Client: What surface does this binder cover?

Consultant: It lies across a face of bacterial holo-[acyl-carrier-protein] synthase where several helices meet a strand, exposing hydrophobic side chains among charged ones. Nothing here has been made or assayed: the structures and binding effects are all computed.

Client: The target sequence is: MIAGVGVDICSVDRMAAMITRHPGIVARLFTPAESEGRTTEQLAARFAAKEALAKALGAPAGLGWHEVKVMTGDDGAPTMVLSGGVAARAAQLRIGRVHLSMSHDGGLATAFVVCEEHQ

The starting minibinder, 65 residues long, is: MSEIEKSLKEILEESKRTGISLPVPVFQFLLDNAVSDDDIDAAIEKFEKQGPDGKKIAAALSRFR

Structure prediction before any mutation:
């Protein structure tokens, strides 16, 4: 059973401008494992993924940026690793699986998240 | 505070018009203007009291902290 869904759209140019003017923001939003070697388009998509997950969890206050990690799975597909307050919220909603899809085109990055209940 | 509030409301209105996510332009504004932690906290408190739109701005500011 679907417990929540979320979608988000992030401007690649706006992300690039923020990072260029304020490079320290990368470490605030992403762990080194998430950001190392990644393009601005890839970072914008991962930002959108974290936002989409937050929406799928009902947009609770106090979710930390590093508590949602967008990683690469065994097959090369993106996965989300939850910890801290984000994991606690997911457990509260009885979420067993998190599905993520990302895309970028035309200067925009988007992510779509589906959270399934533990059966 | 008045200029910060005006700018954040303008950012919210652009986010509504475009459908693009609110936190990045809020973070860029706070960083570009070196908004202090105290001013961010004060803005959160004020915006929480200003209805659904205010709560959206407050939430974005809280994600920066």
């Amino acid at each position: 059973m679907i417990a929540g869904v979320g979608v988000d759209i992030c401007s690649v140019d706006r992300m690039a401008a923020m990072i260029t003017r304020h490079p320290g923001i990368v470490a605030r939003l992403f762990t080194p494992a998430e950001s190392e070697g990644r393009t601005t388009e890839q970072l914008a998509a991962r930002f959108a993924a974290k936002e989409a997950l937050a929406k799928a969890l009902g947009a609770p206050a106090g979710l930390g940026w590093h508590e949602v990690k967008v990683m690469t799975g065994d097959d090369g597909a993106p996965t989300m690793v939850l910890s801290g307050g984000v994991a606690a919220r997911a457990a509260q909603l009885r979420i067993g699986r998190v599905h993520l899809s990302m895309s970028h085109d035309g200067g925009l990055a988007t992510a779509f998240v589906v959270c399934e209940e533990h059966q | 505070m008045s200029e910060i509030e005006k700018s954040l409301k303008e950012i919210l209105e652009e986010s509504k018009r475009t459908g693009i996510s609110l936190p990045v332009p809020v973070f860029q504004f706070l960083l570009d203007n070196a908004v202090s932690d105290d001013d961010i906290d004060a803005a959160i408190e004020k915006f929480e009291k200003q209805g659904p739109d205010g709560k959206k701005i407050a939430a974005a500011l809280s994600r920066f902290r």

Each variant is compared with the baseline, the best design so far. Does changing binder Ser62 to Arg raise binding?

Consultant: It does in the prediction, and Arg62 joins the baseline. Serine, in helix 4, has no stable contact, whereas the longer arginine grazes target Ala61. Binder Phe27 also gains target Phe47, while binder Gln28 loses target Arg21, so the benefit may be partly indirect.

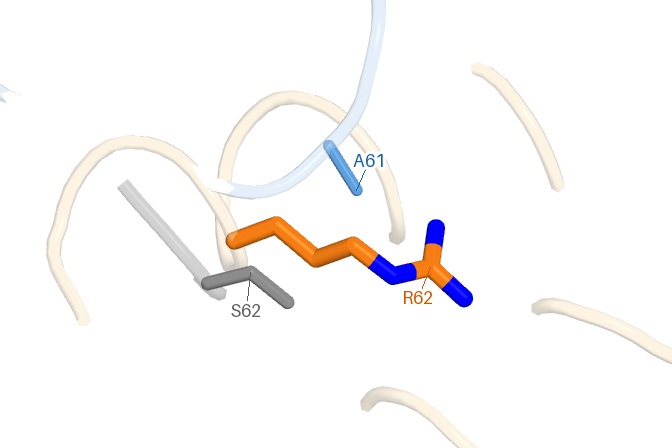
Binder Ser62 to Arg beside target Ala61, with the old side chain gray, the new one orange and the target blue. Throughout, dashed lines are the polar contacts of just the one model drawn; the description keeps to bonds found in a majority of the models.

Client: Do Phe27 to Asp and Gln28 to Met, together in binder helix 2, improve the fit?

Consultant: No, predicted binding worsens sharply, and the binder has no reliable placement. In the baseline, Phe27 rests against target Leu29, Phe47 and Trp65, and Gln28 against target Met18. Burying a carboxylate among those hydrophobic groups is probably costly, though this variant cannot separate the two replacements.

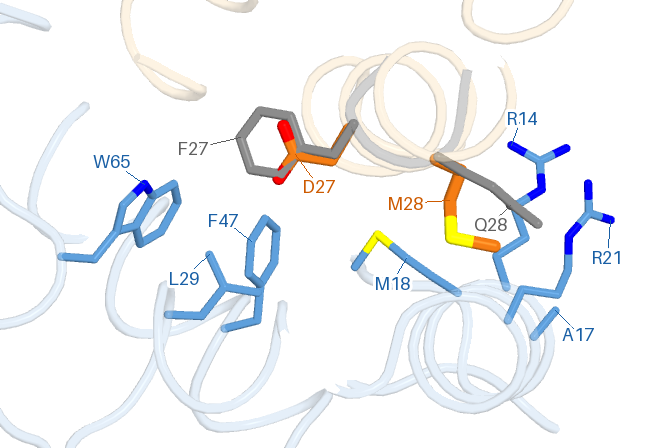
Binder Phe27 to Asp and Gln28 to Met, overlaid on the earlier pose near target Met18, Leu29, Phe47 and Trp65.

Client: Sort binder Phe27 to Val: stronger, weaker or no change?

Consultant: Much weaker, by prediction, with no dependable pose. Valine is hydrophobic but short and branched, so it probably cannot span target Leu29, Phe47 and Trp65 as the ring does.

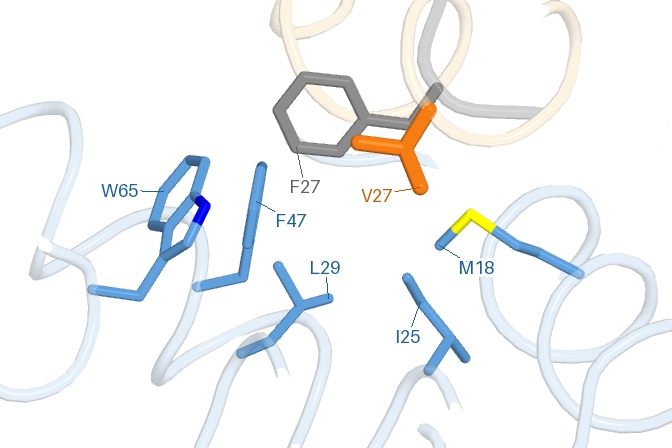
Binder Phe27 to Val among target Met18, Ile25, Leu29, Phe47 and Trp65.

Client: Is binding impaired by Val24 to Ile in binder helix 2?

Consultant: Yes, it is predicted to be. Both side chains meet target Arg14, Met15, Met18 and Phe47, but binder Ile20 loses target Ile9 and binder Phe27 loses target Phe47. The extra carbon may overfill a snug site and lift its neighbors away.

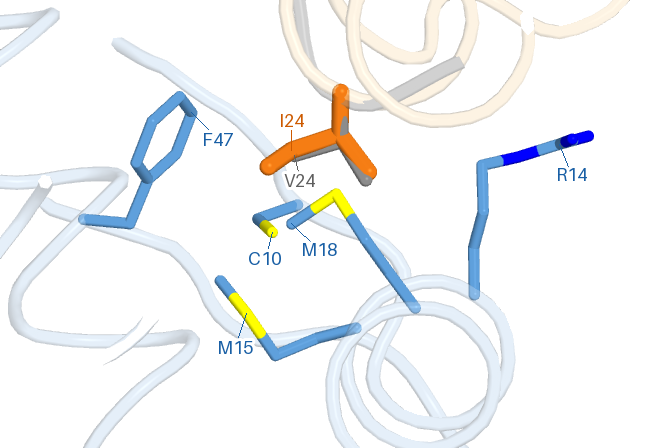
Binder Val24 to Ile among target Arg14, Met15, Met18 and Phe47.

Client: What comes of binder Phe29 to Leu with Asp38 to Glu?

Consultant: Improvement, as computed, and both enter the baseline. These positions, in helices 2 and 3, make no lasting target contact before or after. The contacts do not explain the gain, and neither replacement can take sole credit.

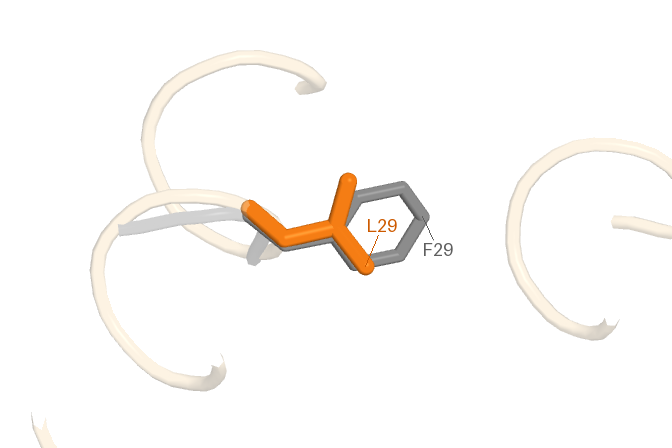
Binder Phe29 to Leu, with no target residue near enough to draw.

Client: Would binder Asp32 to Lys with Arg63 to Ile compromise the hold on the target?

Consultant: Yes, a severe loss is expected, and the pose becomes uncertain. Asp32, in helix 2, forms a salt bridge with target Arg21 and hydrogen bonds with target His22. Arg63, in helix 4, pairs with target Glu51 and hydrogen bonds to target Trp65 and the backbone of target Leu63. Lysine would face a like charge and isoleucine cannot form a salt bridge, so either could be responsible.

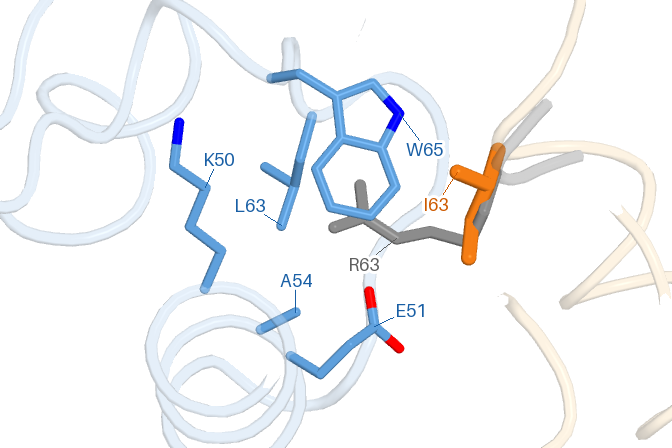
Binder Arg63 to Ile, overlaid on the earlier pose near target Glu51, Leu63 and Trp65.

Client: Say whether Leu31 to His, in binder helix 2, raises binding.

Consultant: It doesn't; predicted binding falls steeply, and no trustworthy arrangement emerges. Leucine nestles against target Met18, His22 and Ile25. A flat, polar imidazole probably suits that largely greasy patch poorly.

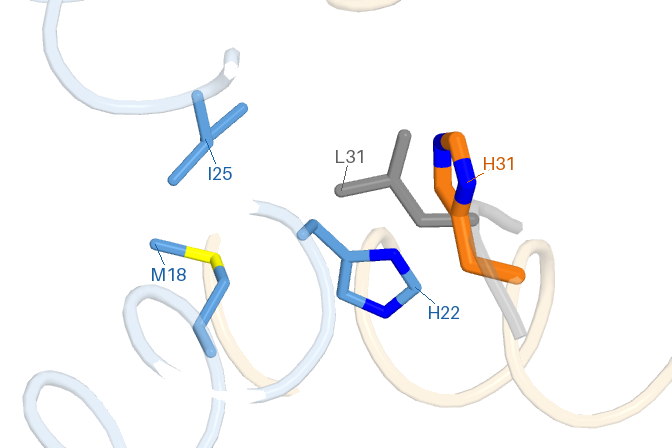
Binder Leu31 to His beside target Met18, His22 and Ile25.

Client: Does binder Leu31 to Met with Asp32 to Tyr improve complementarity?

Consultant: No, modelled binding is far worse, with the binder's position unresolved. Methionine stays hydrophobic but changes the shape offered to target Met18, His22 and Ile25, while tyrosine removes the charge that pairs with target Arg21. Their separate costs are unknown.

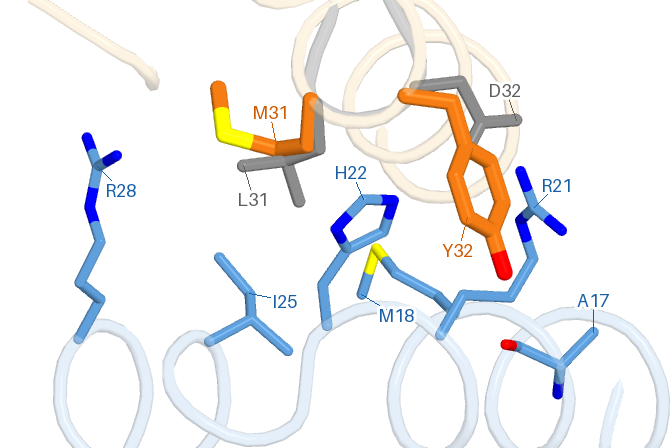
Binder Leu31 to Met and Asp32 to Tyr, overlaid on the earlier pose near target Met18, Arg21, His22 and Ile25.

Client: Does Val24 to Lys make the binder stronger, weaker or no different?

Consultant: Far weaker in the prediction, which finds no convincing pose. Lysine brings a long, charged chain to valine's site against target Met15, Met18 and Phe47, beside the positive target Arg14. Since even isoleucine fares worse than valine, size and charge may both count.

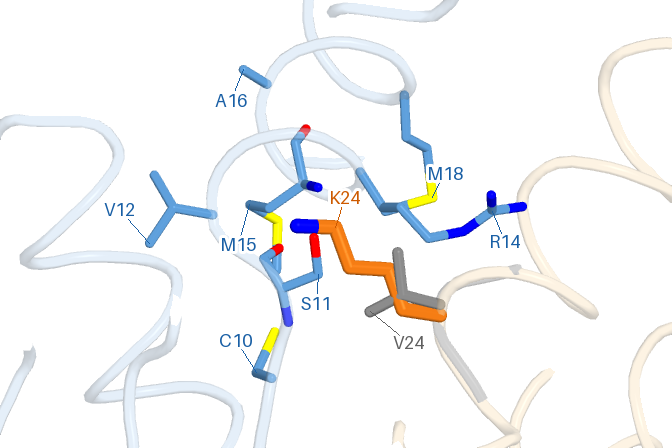
Binder Val24 to Lys, overlaid on the earlier pose near target Arg14, Met15 and Met18.

Client: Is binding impaired by Ser21 to Tyr, in the binder loop before helix 2?

Consultant: Yes, heavily, as modelled. Serine hydrogen bonds to target Asp8 and pairs backbone to backbone with target Ile9. Tyrosine instead lies against target Asp8, Phe47 and Glu51, hydrogen bonding to the last. Binder Ile20 loses target Ile9 and Leu108, and binder Pro23 loses target Phe47, suggesting that the ring pries the loop off the strand.

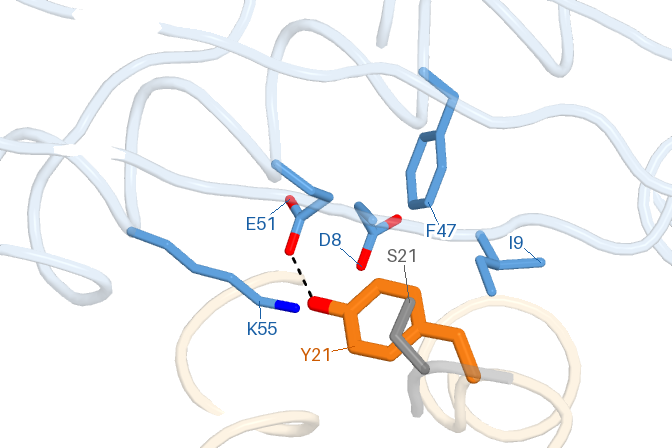
Binder Ser21 to Tyr near target Asp8, Ile9, Phe47 and Glu51.

Client: Give me a verdict on binder Ile20 to Thr, in the same loop.

Consultant: Decline, and a large one is predicted. Isoleucine sits against target Ile9 and Leu108, while threonine only brushes them and target Arg14. Other losses include the hydrogen bond from binder Ser21 to target Asp8. A smaller, polar side chain probably anchors the loop less well.

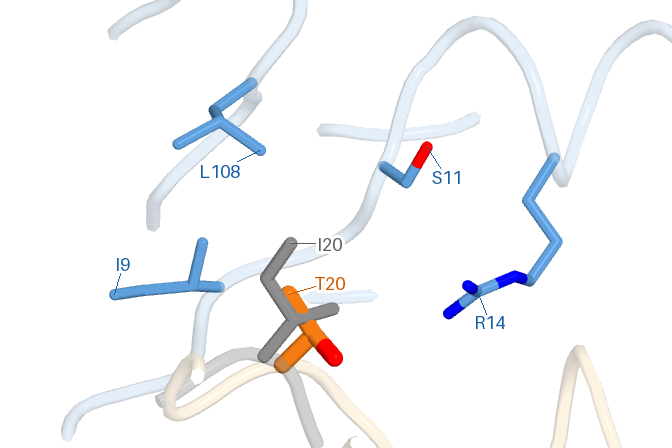
Binder Ile20 to Thr near target Ile9, Arg14 and Leu108.

Client: Would binder Ile20 to Trp loosen the hold?

Consultant: Yes, the computed hold is much weaker. Tryptophan keeps target Leu108 and reaches target Ser11 and Arg14, but gives up target Ile9. Taken with threonine, this suggests that the site needs isoleucine's shape as well as its hydrophobicity.

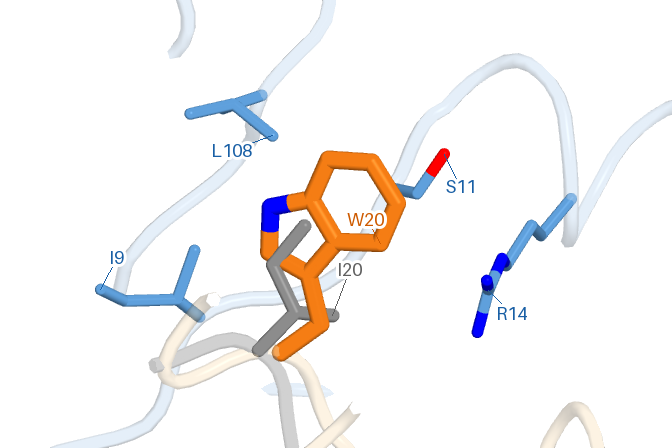
Binder Ile20 to Trp near target Ile9, Ser11, Arg14 and Leu108.

Client: Does binder Phe27 to Met raise binding?

Consultant: It doesn't; it greatly lowers predicted binding. Methionine keeps target Leu29 but trades target Phe47 and Trp65 for Met18 and Ile25. Binder Ile20 also loses target Ile9, and binder Leu31 loses target Met18. With valine also faring badly, packing between aromatic rings looks important here.

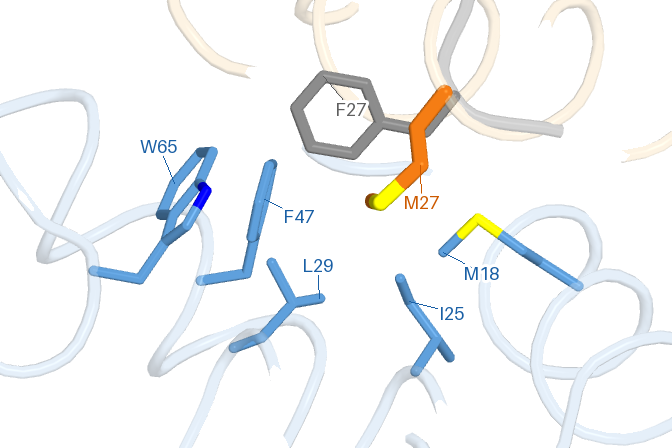
Binder Phe27 to Met among target Met18, Ile25, Leu29, Phe47 and Trp65.

Client: Does binder Asp32 to Ser improve the match at the interface?

Consultant: No, binding is expected to worsen. Serine keeps a hydrogen bond to target His22 but loses the salt bridge to target Arg21. With no contact changing elsewhere, the negative charge appears to contribute in its own right.

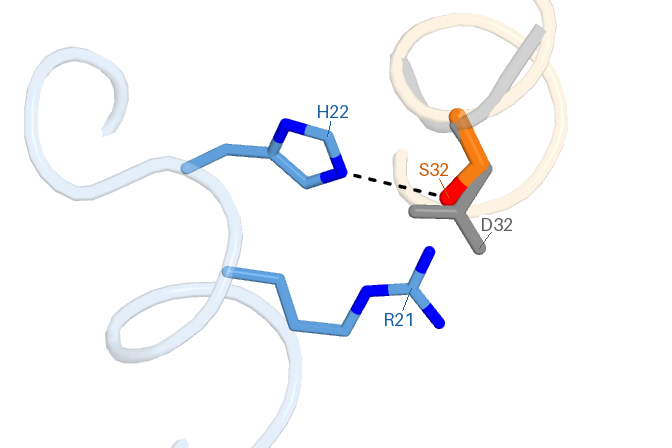
Binder Asp32 to Ser beside target Arg21 and His22.

Client: Where does Gly19 to Phe, in the binder loop, belong: stronger, weaker or unchanged?

Consultant: Much weaker, as computed. Either residue only skims target Ile9, so the contacts offer no explanation. Glycine allows backbone angles that are difficult for other residues, and this loop may need them.

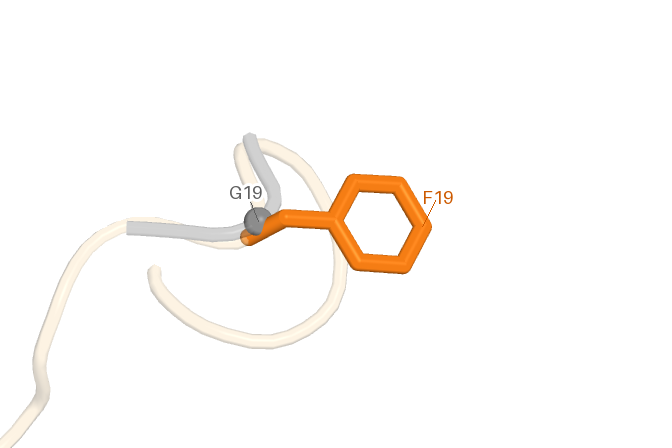
Binder Gly19 to Phe, with no target residue close enough to show.

Client: Is binding impaired by binder Gly19 to Met?

Consultant: Yes, though the predicted loss is smaller than with phenylalanine. The faint contact with target Ile9 remains, and binder Pro25 gains target Arg14. This fits a loop that prefers glycine and perhaps tolerates a flexible chain better than a bulky ring.

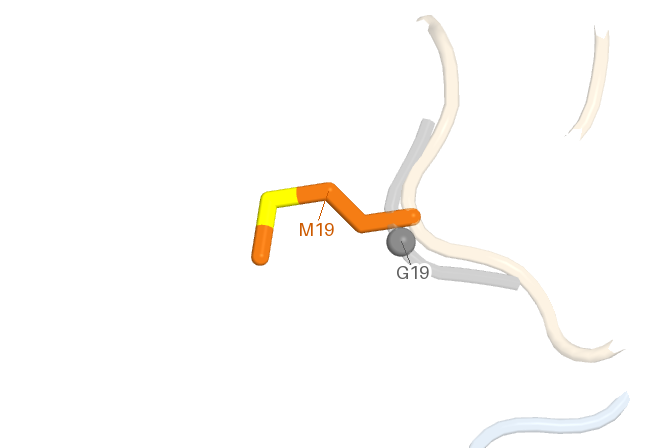
Binder Gly19 to Met, with no target residue within drawing range.

Client: Describe Leu22 to Met, in binder helix 2.

Consultant: Improvement, by prediction, so Met22 joins the baseline. Neither side chain consistently touches the target. Binder Pro25 gains target Arg14 while binder Leu31 loses target Met18, so the helix may settle differently. That Pro25 contact also appears in losing variants, leaving the cause unclear.

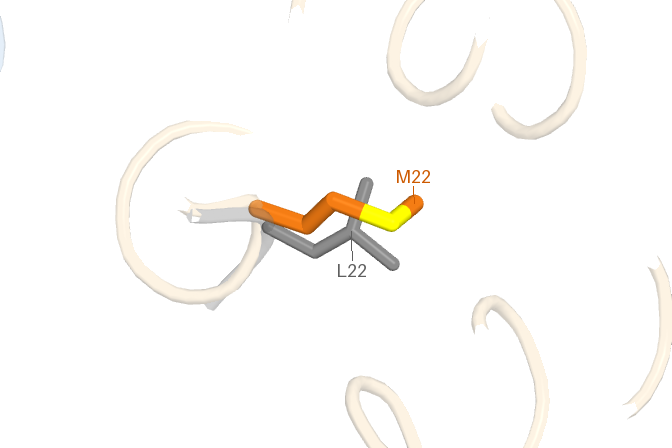
Binder Leu22 to Met, with no target residue near enough to appear.

Client: Would Arg62 to Pro compromise the binder's hold?

Consultant: Yes, it is predicted to weaken greatly. Arginine rests on target Ala61 in the baseline, and proline loses that contact. The pose shifts, binder Ile20 leaves target Ile9 and Leu108, and binder Ser21 loses its backbone pairing with target Ile9. Lacking an amide hydrogen, proline may disrupt helix 4 and so alter how the whole binder sits.

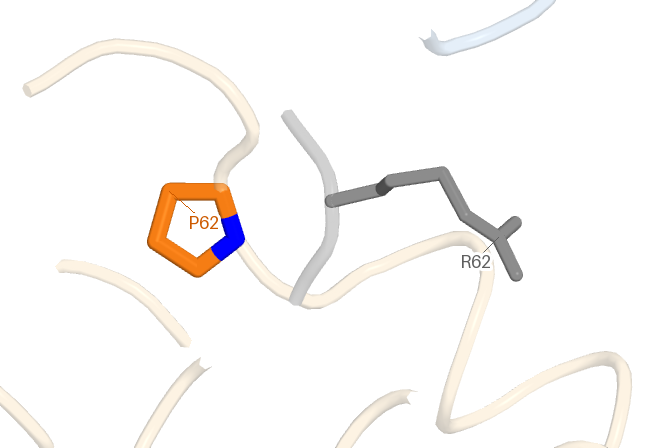
Binder Arg62 to Pro, with the old binder overlaid on the new pose and no target residue close enough to draw.

Client: Which design comes out best overall?

Consultant: The one carrying Ser62 to Arg, Phe29 to Leu, Asp38 to Glu and Leu22 to Met. Its predicted binding is far better than that of the starting design, and its interface is modelled with confidence.

Its sequence is: MSEIEKSLKEILEESKRTGISMPVPVFQLLLDNAVSDEDIDAAIEKFEKQGPDGKKIAAALRRFR

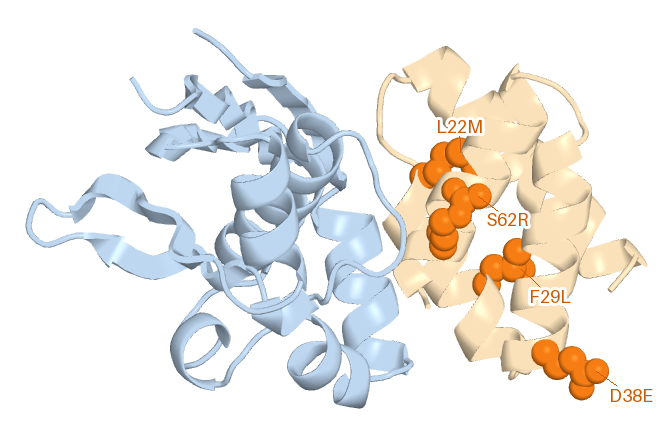
The whole final complex, with the target pale blue, the binder pale orange and the side chains that differ from the start as orange spheres.

Client: What does this target want from a binder?

Consultant: The predictions favor a closely fitted hydrophobic face on binder helix 2: compact Val24 against target Met15, Met18 and Phe47, aromatic Phe27 against target Leu29, Phe47 and Trp65, and aliphatic Leu31 against target His22 and Ile25. In the binder loop, they favor glycine at 19, isoleucine at 20 against target Ile9 and Leu108, and a small serine at 21 that hydrogen bonds to the target strand.

Around that core, they favor complementary charges, with binder Asp32 facing target Arg21. Binder Arg63 likewise pairs with target Glu51, although no variant isolates its contribution. They disfavor charge or polarity at the hydrophobic positions, extra bulk at binder positions 19 to 21 and 24, loss of the ring at 27, and proline at 62. The predicted gains all come from positions with little or no target contact, which argues for preserving the core and refining around it.